# Mutations in a minibinder against BolA-like protein 3

The target is BolA-like protein 3 from Cucujiformia.

Target sequence: MTTIFRSFLTKLRQATIPTNYTKGILGKKLYCQQSPVTEEQISSILKQKYPLATNITVEDVSGGCGAMFNIFIETNDFKGLTVVKQHRNVYETLKEQIKNIHGLHVETRIPK

Starting binder sequence: SLEEREERYREALREIADRLMDYLDESEADEDDPEIVREAMQGLGAAQRIREFLLWLAVVPGSEEAERLLEEFEEMMEAFQ

A model of the two together, with the target as the first chain:
């Protein structure tokens, strides 16, 4: 059991990406990096993906910069899926949007 | 950039792993104790952060390593419920 936890942590520590060639950091901005992503845009996409959802809530928690969002989705479409797979479904649906944001927090629920 | 964000997520994952390993080493507690694992994960908000960072890496750049780590993470969290 502990070998599982330490083994996972070792792999996590050793994780490297096979990244494409990357350049050094060029220029830093001293202000909020405005994102084109909005609550309305995300909500529209999720409503199209989950038309029978009982609850979809999207909140920009970055003070209107479009950099950080909290998302809550309650839908039967998640039935039979683990939490990771439910969240993956949401991340894949929003793949293009999350390229332009700093962070995304997702909560999912299956209606009773 | 996407490359810089990807690098920062991987660095954050390494930092989380390092801090959790330090916690286990400093506690000298029985590593088979599920309560110790749960405390470490809760005390750092680590479970949610690990899931979120790995999901981004699996979905956006399509990291196969992140996919495998997500599967291991899910199995591990289930074992320590």
């Amino acid at each position: 059991m502990t070998t599982i936890f330490r083994s996972f942590l070792t792999k996590l520590r050793q994780a490297t990406i096979p990244t494409n060639y990357t350049k050094g950091i060029l220029g830093k901005k001293l202000y909020c990096q405005q994102s084109p992503v909005t609550e309305e845009q995300i909500s529209s996409i999720l409503k199209q993906k989950y038309p029978l959802a009982t609850n979809i809530t999207v909140e920009d928690v970055s003070g209107g910069c479009g950099a950080m969002f909290n998302i809550f989705i309650e839908t039967n479409d998640f039935k039979g899926l683990t939490v990771v797979k439910q969240h993956r479904n949401v991340y894949e649906t929003l793949k293009e949007q999350i390229k332009n944001i700093h962070g995304l927090h997702v909560e999912t629920r299956i209606p009773k | 950039s996407l490359e810089e964000r990807e690098e920062r997520y991987r660095e954050a994952l390494r930092e989380i792993a390092d801090r959790l390993m330090d916690y286990l080493d400093e506690s000298e507690a029985d590593e088979d104790d599920p309560e110790i694992v749960r405390e470490a994960m809760q005390g750092l908000g680590a479970a949610q952060r690990i899931r979120e960072f790995l999901l981004w890496l699996a979905v956006v750049p399509g990291s196969e390593e992140a996919e495998r780590l997500l599967e291991e993470f899910e199995e591990m969290m289930e074992a320590f419920q």

All structures and binding outcomes here are computational predictions, not assay results.

## Arg10→Glu/Leu20→Ser

Judged against the starting binder, the Arg10→Glu/Leu20→Ser mutant's predicted hold is far looser. In the binder's first helix, Arg10 packs against target Thr16, and Leu20 against target Phe5 and Leu9. The mutant has no reliable pose. Serine probably suits that hydrophobic patch poorly, but the two effects cannot be separated.

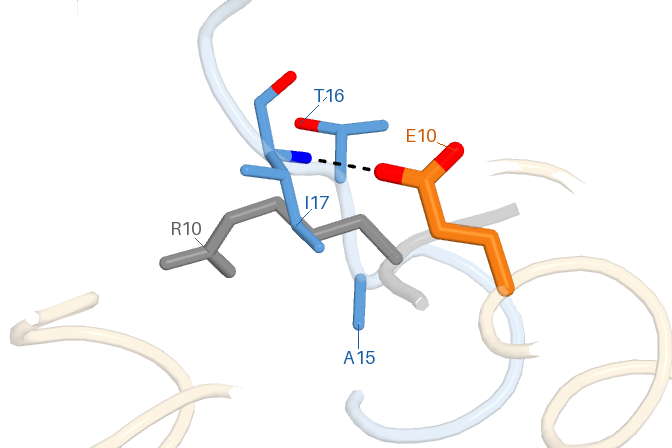
Arg10→Glu near target Ala15, Thr16 and Ile17, with the old side chain gray, the new one orange and target residues blue. The close-ups each come from a single predicted structure, whose polar contacts are dashed; only those that persist from model to model count as bonds in the text.

## Arg10→Val

Arg10→Val appears to hurt predicted binding severely. The binder can no longer be placed with confidence. Short, branched valine may fail to reach target Thr16 as arginine does, and it also favors helices less.

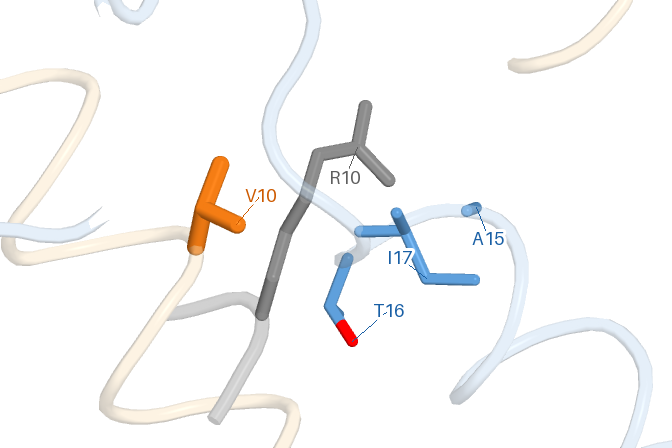
Arg10→Val near target Ala15, Thr16 and Ile17.

## Leu13→Met/Leu20→Phe

The Leu13→Met/Leu20→Phe mutant is expected to lose affinity. Binder Leu13 rests on target Leu12, along the same helix as Leu20. Both replacements are hydrophobic, yet the pose becomes uncertain, suggesting that shape matters at one or both sites.

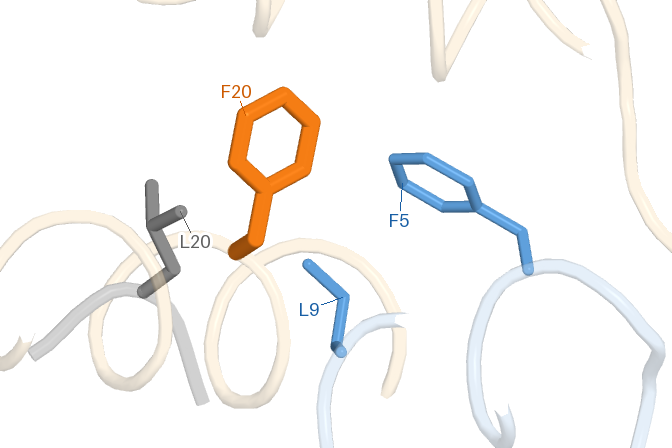
Leu20→Phe beside target Phe5 and Leu9.

## Asp25→Asn/Met41→Ile

Applied to this binder, Asp25→Asn/Met41→Ile is predicted to be detrimental. Asp25 forms a salt bridge with target Arg6, while Met41, in the second helix, touches target Phe5. Without a dependable mutant pose, either the lost charge or the branched side chain could be responsible.

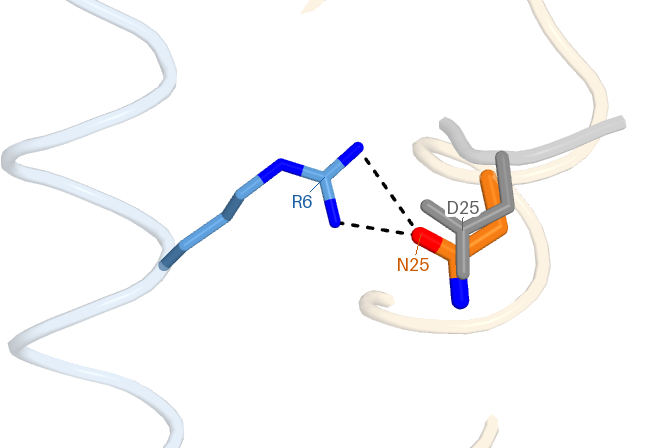
Asp25→Asn beside target Arg6.

## Met41→Trp/Glu52→Asn

For the Met41→Trp/Glu52→Asn mutant, computed affinity holds steady. Binder Trp41 keeps target Phe5 and also reaches Phe8. In the third helix, Glu52 hydrogen-bonds to target His105, whereas the shorter Asn52 only grazes it and nearby residues. Binder Pro34 and Val37 gain contacts at the target's N-terminus, but Glu31 loses its salt bridge to target Arg6. Gains and losses may cancel, and the starting binder remains the working design.

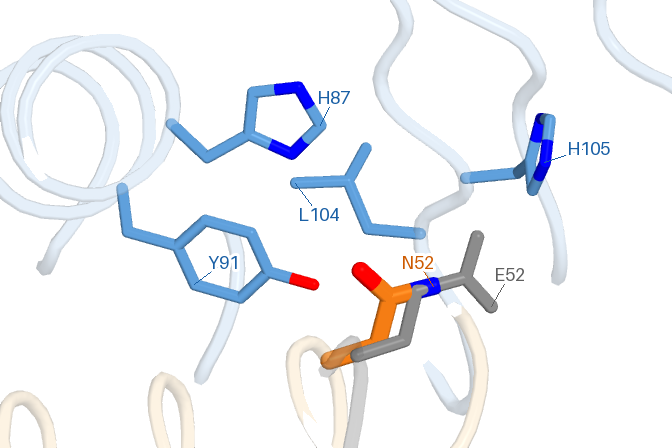
Glu52→Asn near target His87, Tyr91, Leu104 and His105.

## Glu67→Val

With Glu67→Val, the modelled hold on the target is looser. Glu67, in the binder's fourth helix, pairs with target Arg88. Valine cannot form that salt bridge, which plausibly explains why no convincing pose emerges.

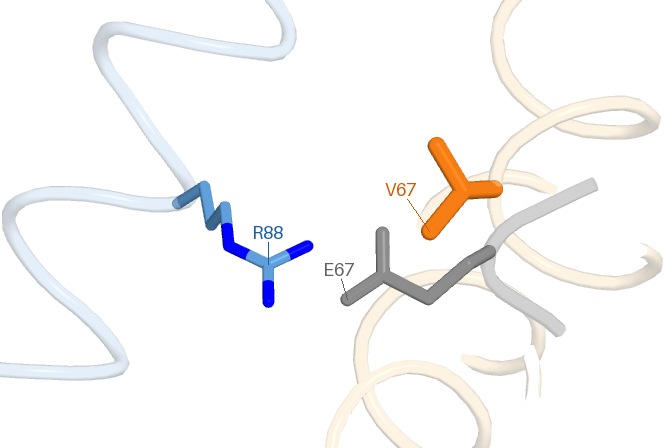
Glu67→Val near target Arg88, with the mutant laid onto the earlier design's pose.

## Arg51→Trp

Against the working design, the Arg51→Trp mutant's predicted grip is weaker. Arg51, in the binder's third helix, lies across target Val83, Val84 and His87. The mutant's placement is uncertain, but a rigid ring may follow this surface less well than a flexible chain.

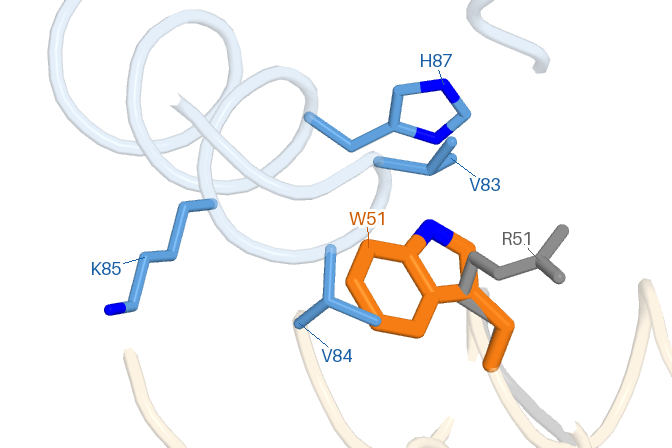
Arg51→Trp near target Val83, Val84, Lys85 and His87, with the mutant laid onto the earlier design's pose.

## Met21→Leu/Glu31→Asp

Met21→Leu/Glu31→Asp seems to help predicted binding. Leu21, in the first helix, retains methionine's contact with target Leu9. Asp31, in the following loop, keeps the salt bridge to target Arg6 but no longer packs against it. Binder Asp32 now touches target Ile4 and hydrogen-bonds to the backbone of Ile4 and Phe5. A better-seated loop may explain the gain, though neither mutation is isolated. Both enter the working design.

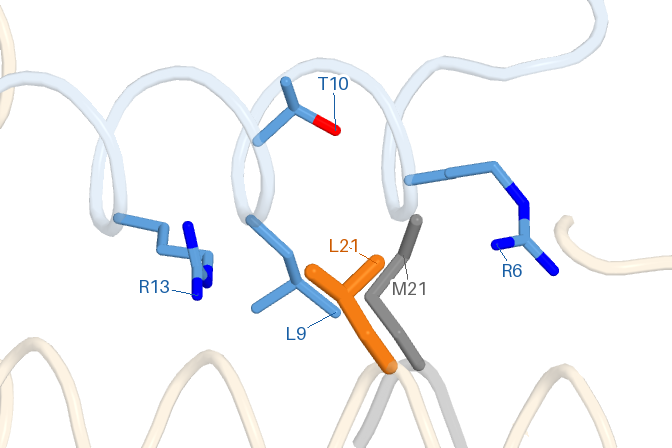
Met21→Leu among target Arg6, Leu9, Thr10 and Arg13.

## Ala58→Val

The Ala58→Val mutant is expected to gain affinity. Ala58, in the third helix, has no consistent target contact, and valine merely brushes target Arg88. The benefit may be indirect: binder Gln48 gains a hydrogen bond to the backbone of target Val106, Glu52 packs against target His105, and Leu70 meets target Val84. Val58 is carried forward.

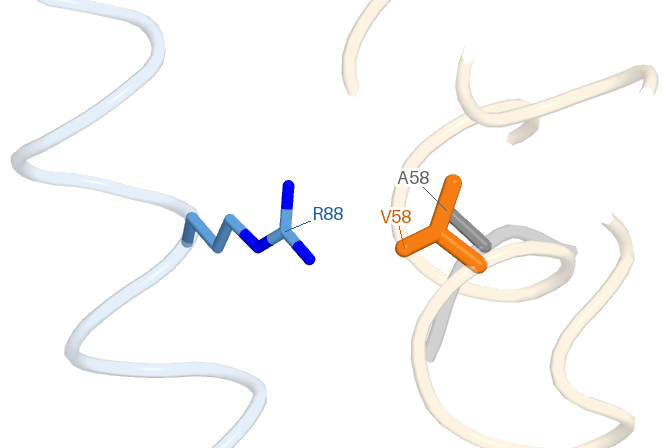
Ala58→Val beside target Arg88.

## Leu70→Glu

Leu70→Glu is predicted to be highly detrimental. Leu70, in the binder's fourth helix, covers target Val84, and the mutant lacks a trustworthy pose. Pressing a carboxylate against a hydrophobic side chain is probably costly.

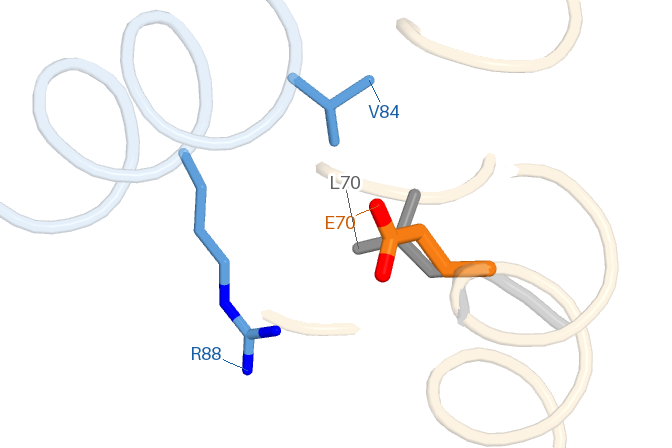
Leu70→Glu near target Val84 and Arg88.

## Arg8→Leu/Glu72→Tyr

For Arg8→Leu/Glu72→Tyr, predicted affinity is essentially unchanged. In the first helix, Arg8 skims target His102, whereas Leu8 contacts target Leu26. In the fourth, Tyr72 gives up glutamate's salt bridge to target Lys11 but keeps touching Phe8, packs on Ser7 and Lys11, and hydrogen-bonds to Ser7 and the Ile4 backbone. These contacts may offset the lost charge pair. Neither mutation is kept.

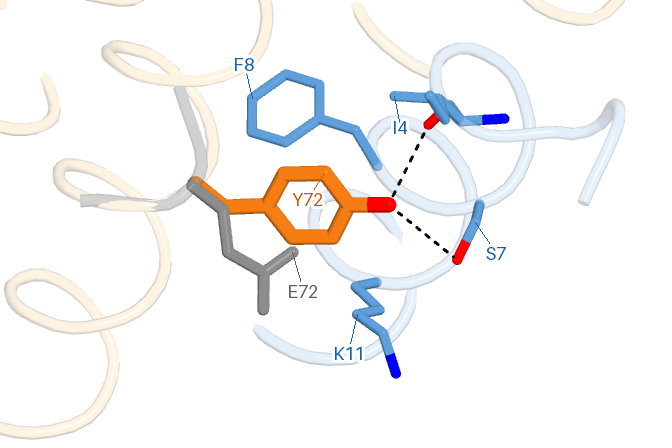
Glu72→Tyr among target Ile4, Ser7, Phe8 and Lys11.

## Asp25→Asn

With Asp25→Asn alone, the modelled hold is neither tighter nor looser. A hydrogen bond replaces the salt bridge to target Arg6, while the Gln48 and Glu52 contacts that the binder gained with Val58 lapse. This points to Met41→Ile as the liability in the earlier pair, although the background has since changed. Asp25 stays.

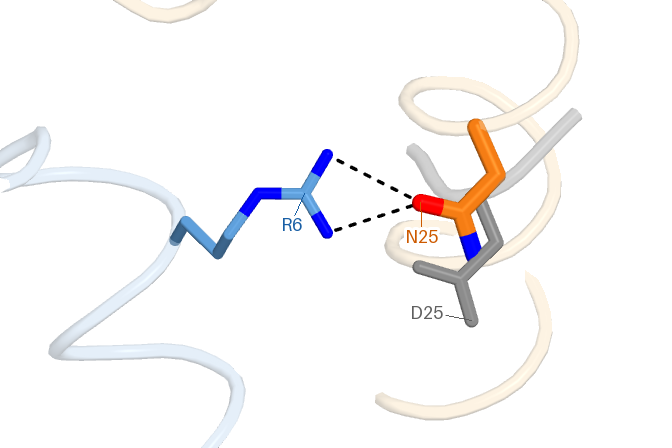
Asp25→Asn next to target Arg6.

## Arg10→Glu/Arg14→Met

Judged against the working design, the Arg10→Glu/Arg14→Met mutant's predicted hold is about equal. Glu10 still touches target Thr16 but lacks the hydrogen bond Arg10 now makes to the target's Ala15 backbone. One helical turn along, Met14 trades arginine's contact with target Arg13 for Ile17 and Pro18, keeping Thr16 and adding a backbone hydrogen bond to it. Glu10 is thus tolerated here, so either Leu20→Ser drove the earlier loss or other changes now compensate. The pair is not retained.

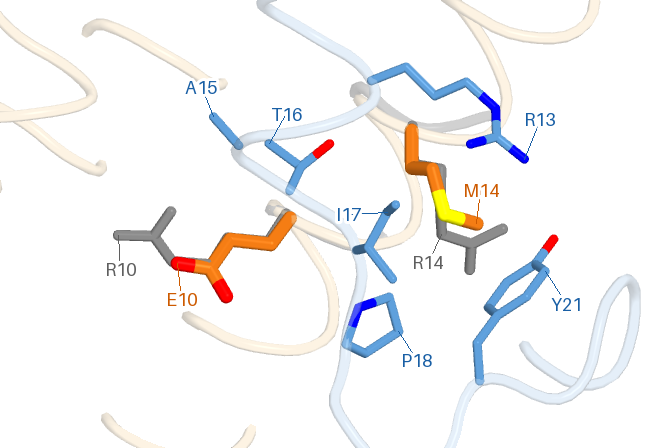
Arg10→Glu/Arg14→Met near target Arg13, Ala15, Thr16, Ile17 and Pro18.

## Asp31→Gln

Asp31→Gln seems not to matter for predicted binding. The binder's loop residue exchanges its salt bridge to target Arg6 for a hydrogen bond and packs against target Thr3. A neutral polar group apparently suffices, and Asp31 remains in place.

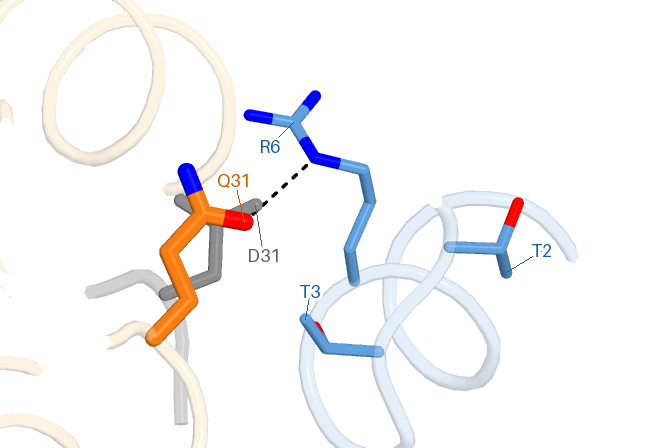
Asp31→Gln near target Thr2, Thr3 and Arg6.

## Glu11→Met/Arg51→Tyr

The Glu11→Met/Arg51→Tyr mutant is expected to lose much affinity. Met11, in the first helix, reaches target Tyr21, where glutamate had no stable contact. Tyr51 preserves arginine's packing and hydrogen bonding with target His87 but abandons Val83 and Val84. Binder Arg5 and Gln48 lose hydrogen bonds to the target backbone, and binder Arg14 sits close to the like-charged target Arg13. Given the tryptophan result, Tyr51 is the likelier cause, though it is not tested alone.

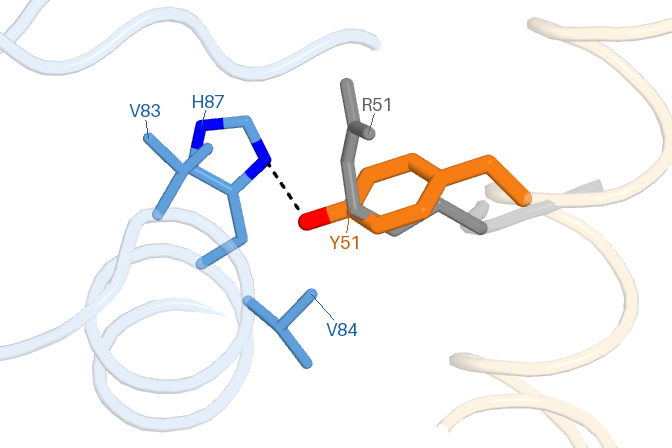
Arg51→Tyr beside target Val83, Val84 and His87.

## Glu74→Asp/Ala79→Arg

Applied to the working design, Glu74→Asp/Ala79→Arg is predicted to be beneficial. Both sites lie in the fourth helix. Asp74 preserves glutamate's hydrogen bond to target Thr82, packing on Thr82 and Val84, and salt bridge to Lys85. Arg79 reaches target Ile4, where alanine had no lasting contact. Either the added packing or the shorter acid could contribute, and both are kept.

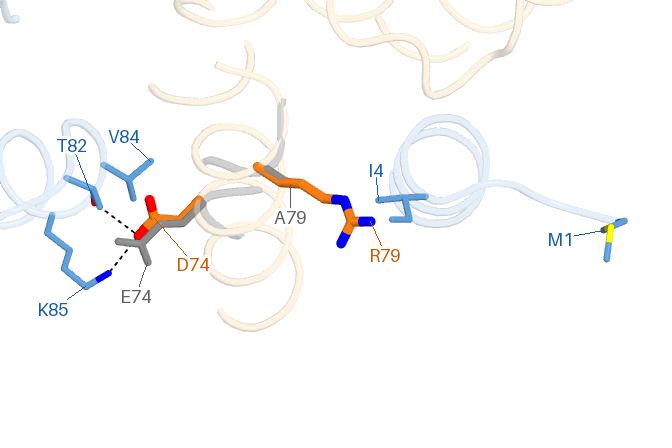
Glu74→Asp/Ala79→Arg near target Met1, Ile4, Thr82, Val84 and Lys85.

## Arg10→Tyr

For the Arg10→Tyr mutant, computed affinity improves. Tyrosine gives up arginine's hydrogen bond to the backbone of target Ala15 but spreads across Ala15, Thr16 and Ile17. Binder Arg14 takes over that bond and touches target Arg13, and binder Glu6 meets target Ile17, while binder Leu2 leaves target Lys99. Broad coverage of this target loop, which valine is too small to supply, seems more valuable than positive charge. Tyr10 is retained.

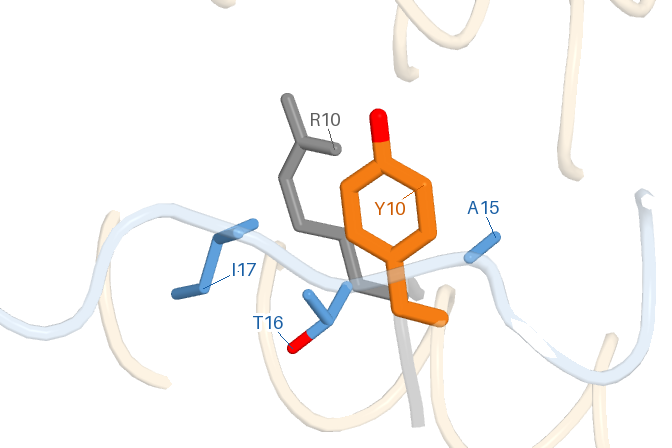
Arg10→Tyr against target Ala15, Thr16 and Ile17.

## The final design

The best design carries Arg10→Tyr/Met21→Leu/Glu31→Asp/Ala58→Val/Glu74→Asp/Ala79→Arg. It is predicted to bind far better than the starting binder, with a confidently modelled interface.

Final binder sequence: SLEEREERYYEALREIADRLLDYLDESEADDDDPEIVREAMQGLGAAQRIREFLLWLVVVPGSEEAERLLEEFDEMMERFQ

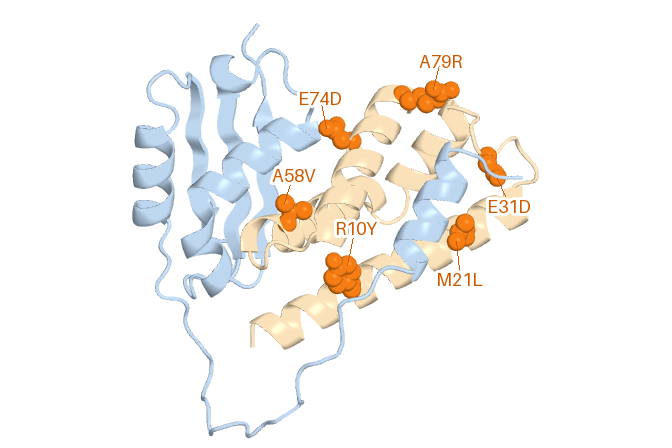
The final complex, with the target pale blue, the binder pale orange and side chains that differ from the start as orange spheres.

## What the target wants from a binder

The predictions favor hydrophobic coverage of the target's N-terminal helix at Phe5, Phe8, Leu9 and Leu12, supplied by binder residues including Leu13, Leu20, Leu21, Met41 and Met76. The adjoining target loop, Ala15 to Ile17, favors a broad side chain such as tyrosine at binder position 10. Around target Val83, Val84, His87 and Arg88, the preferred binder residues are flexible Arg51, hydrophobic Leu70 and acidic Glu67, with Val58 apparently helping indirectly.

Polar partners suit target Arg6, although binder position 25 or 31 can individually lose its charge. Binder Asp32 against the target's N-terminal backbone, Asp74 against target Thr82 and Lys85, and Arg79 against target Ile4 all accompany predicted gains from paired mutations.

The predictions disfavor valine at binder positions 10 and 67, glutamate at 70 and aromatic rings at 51. On evidence from paired mutations only, they also argue against replacing Leu20 or placing isoleucine at 41.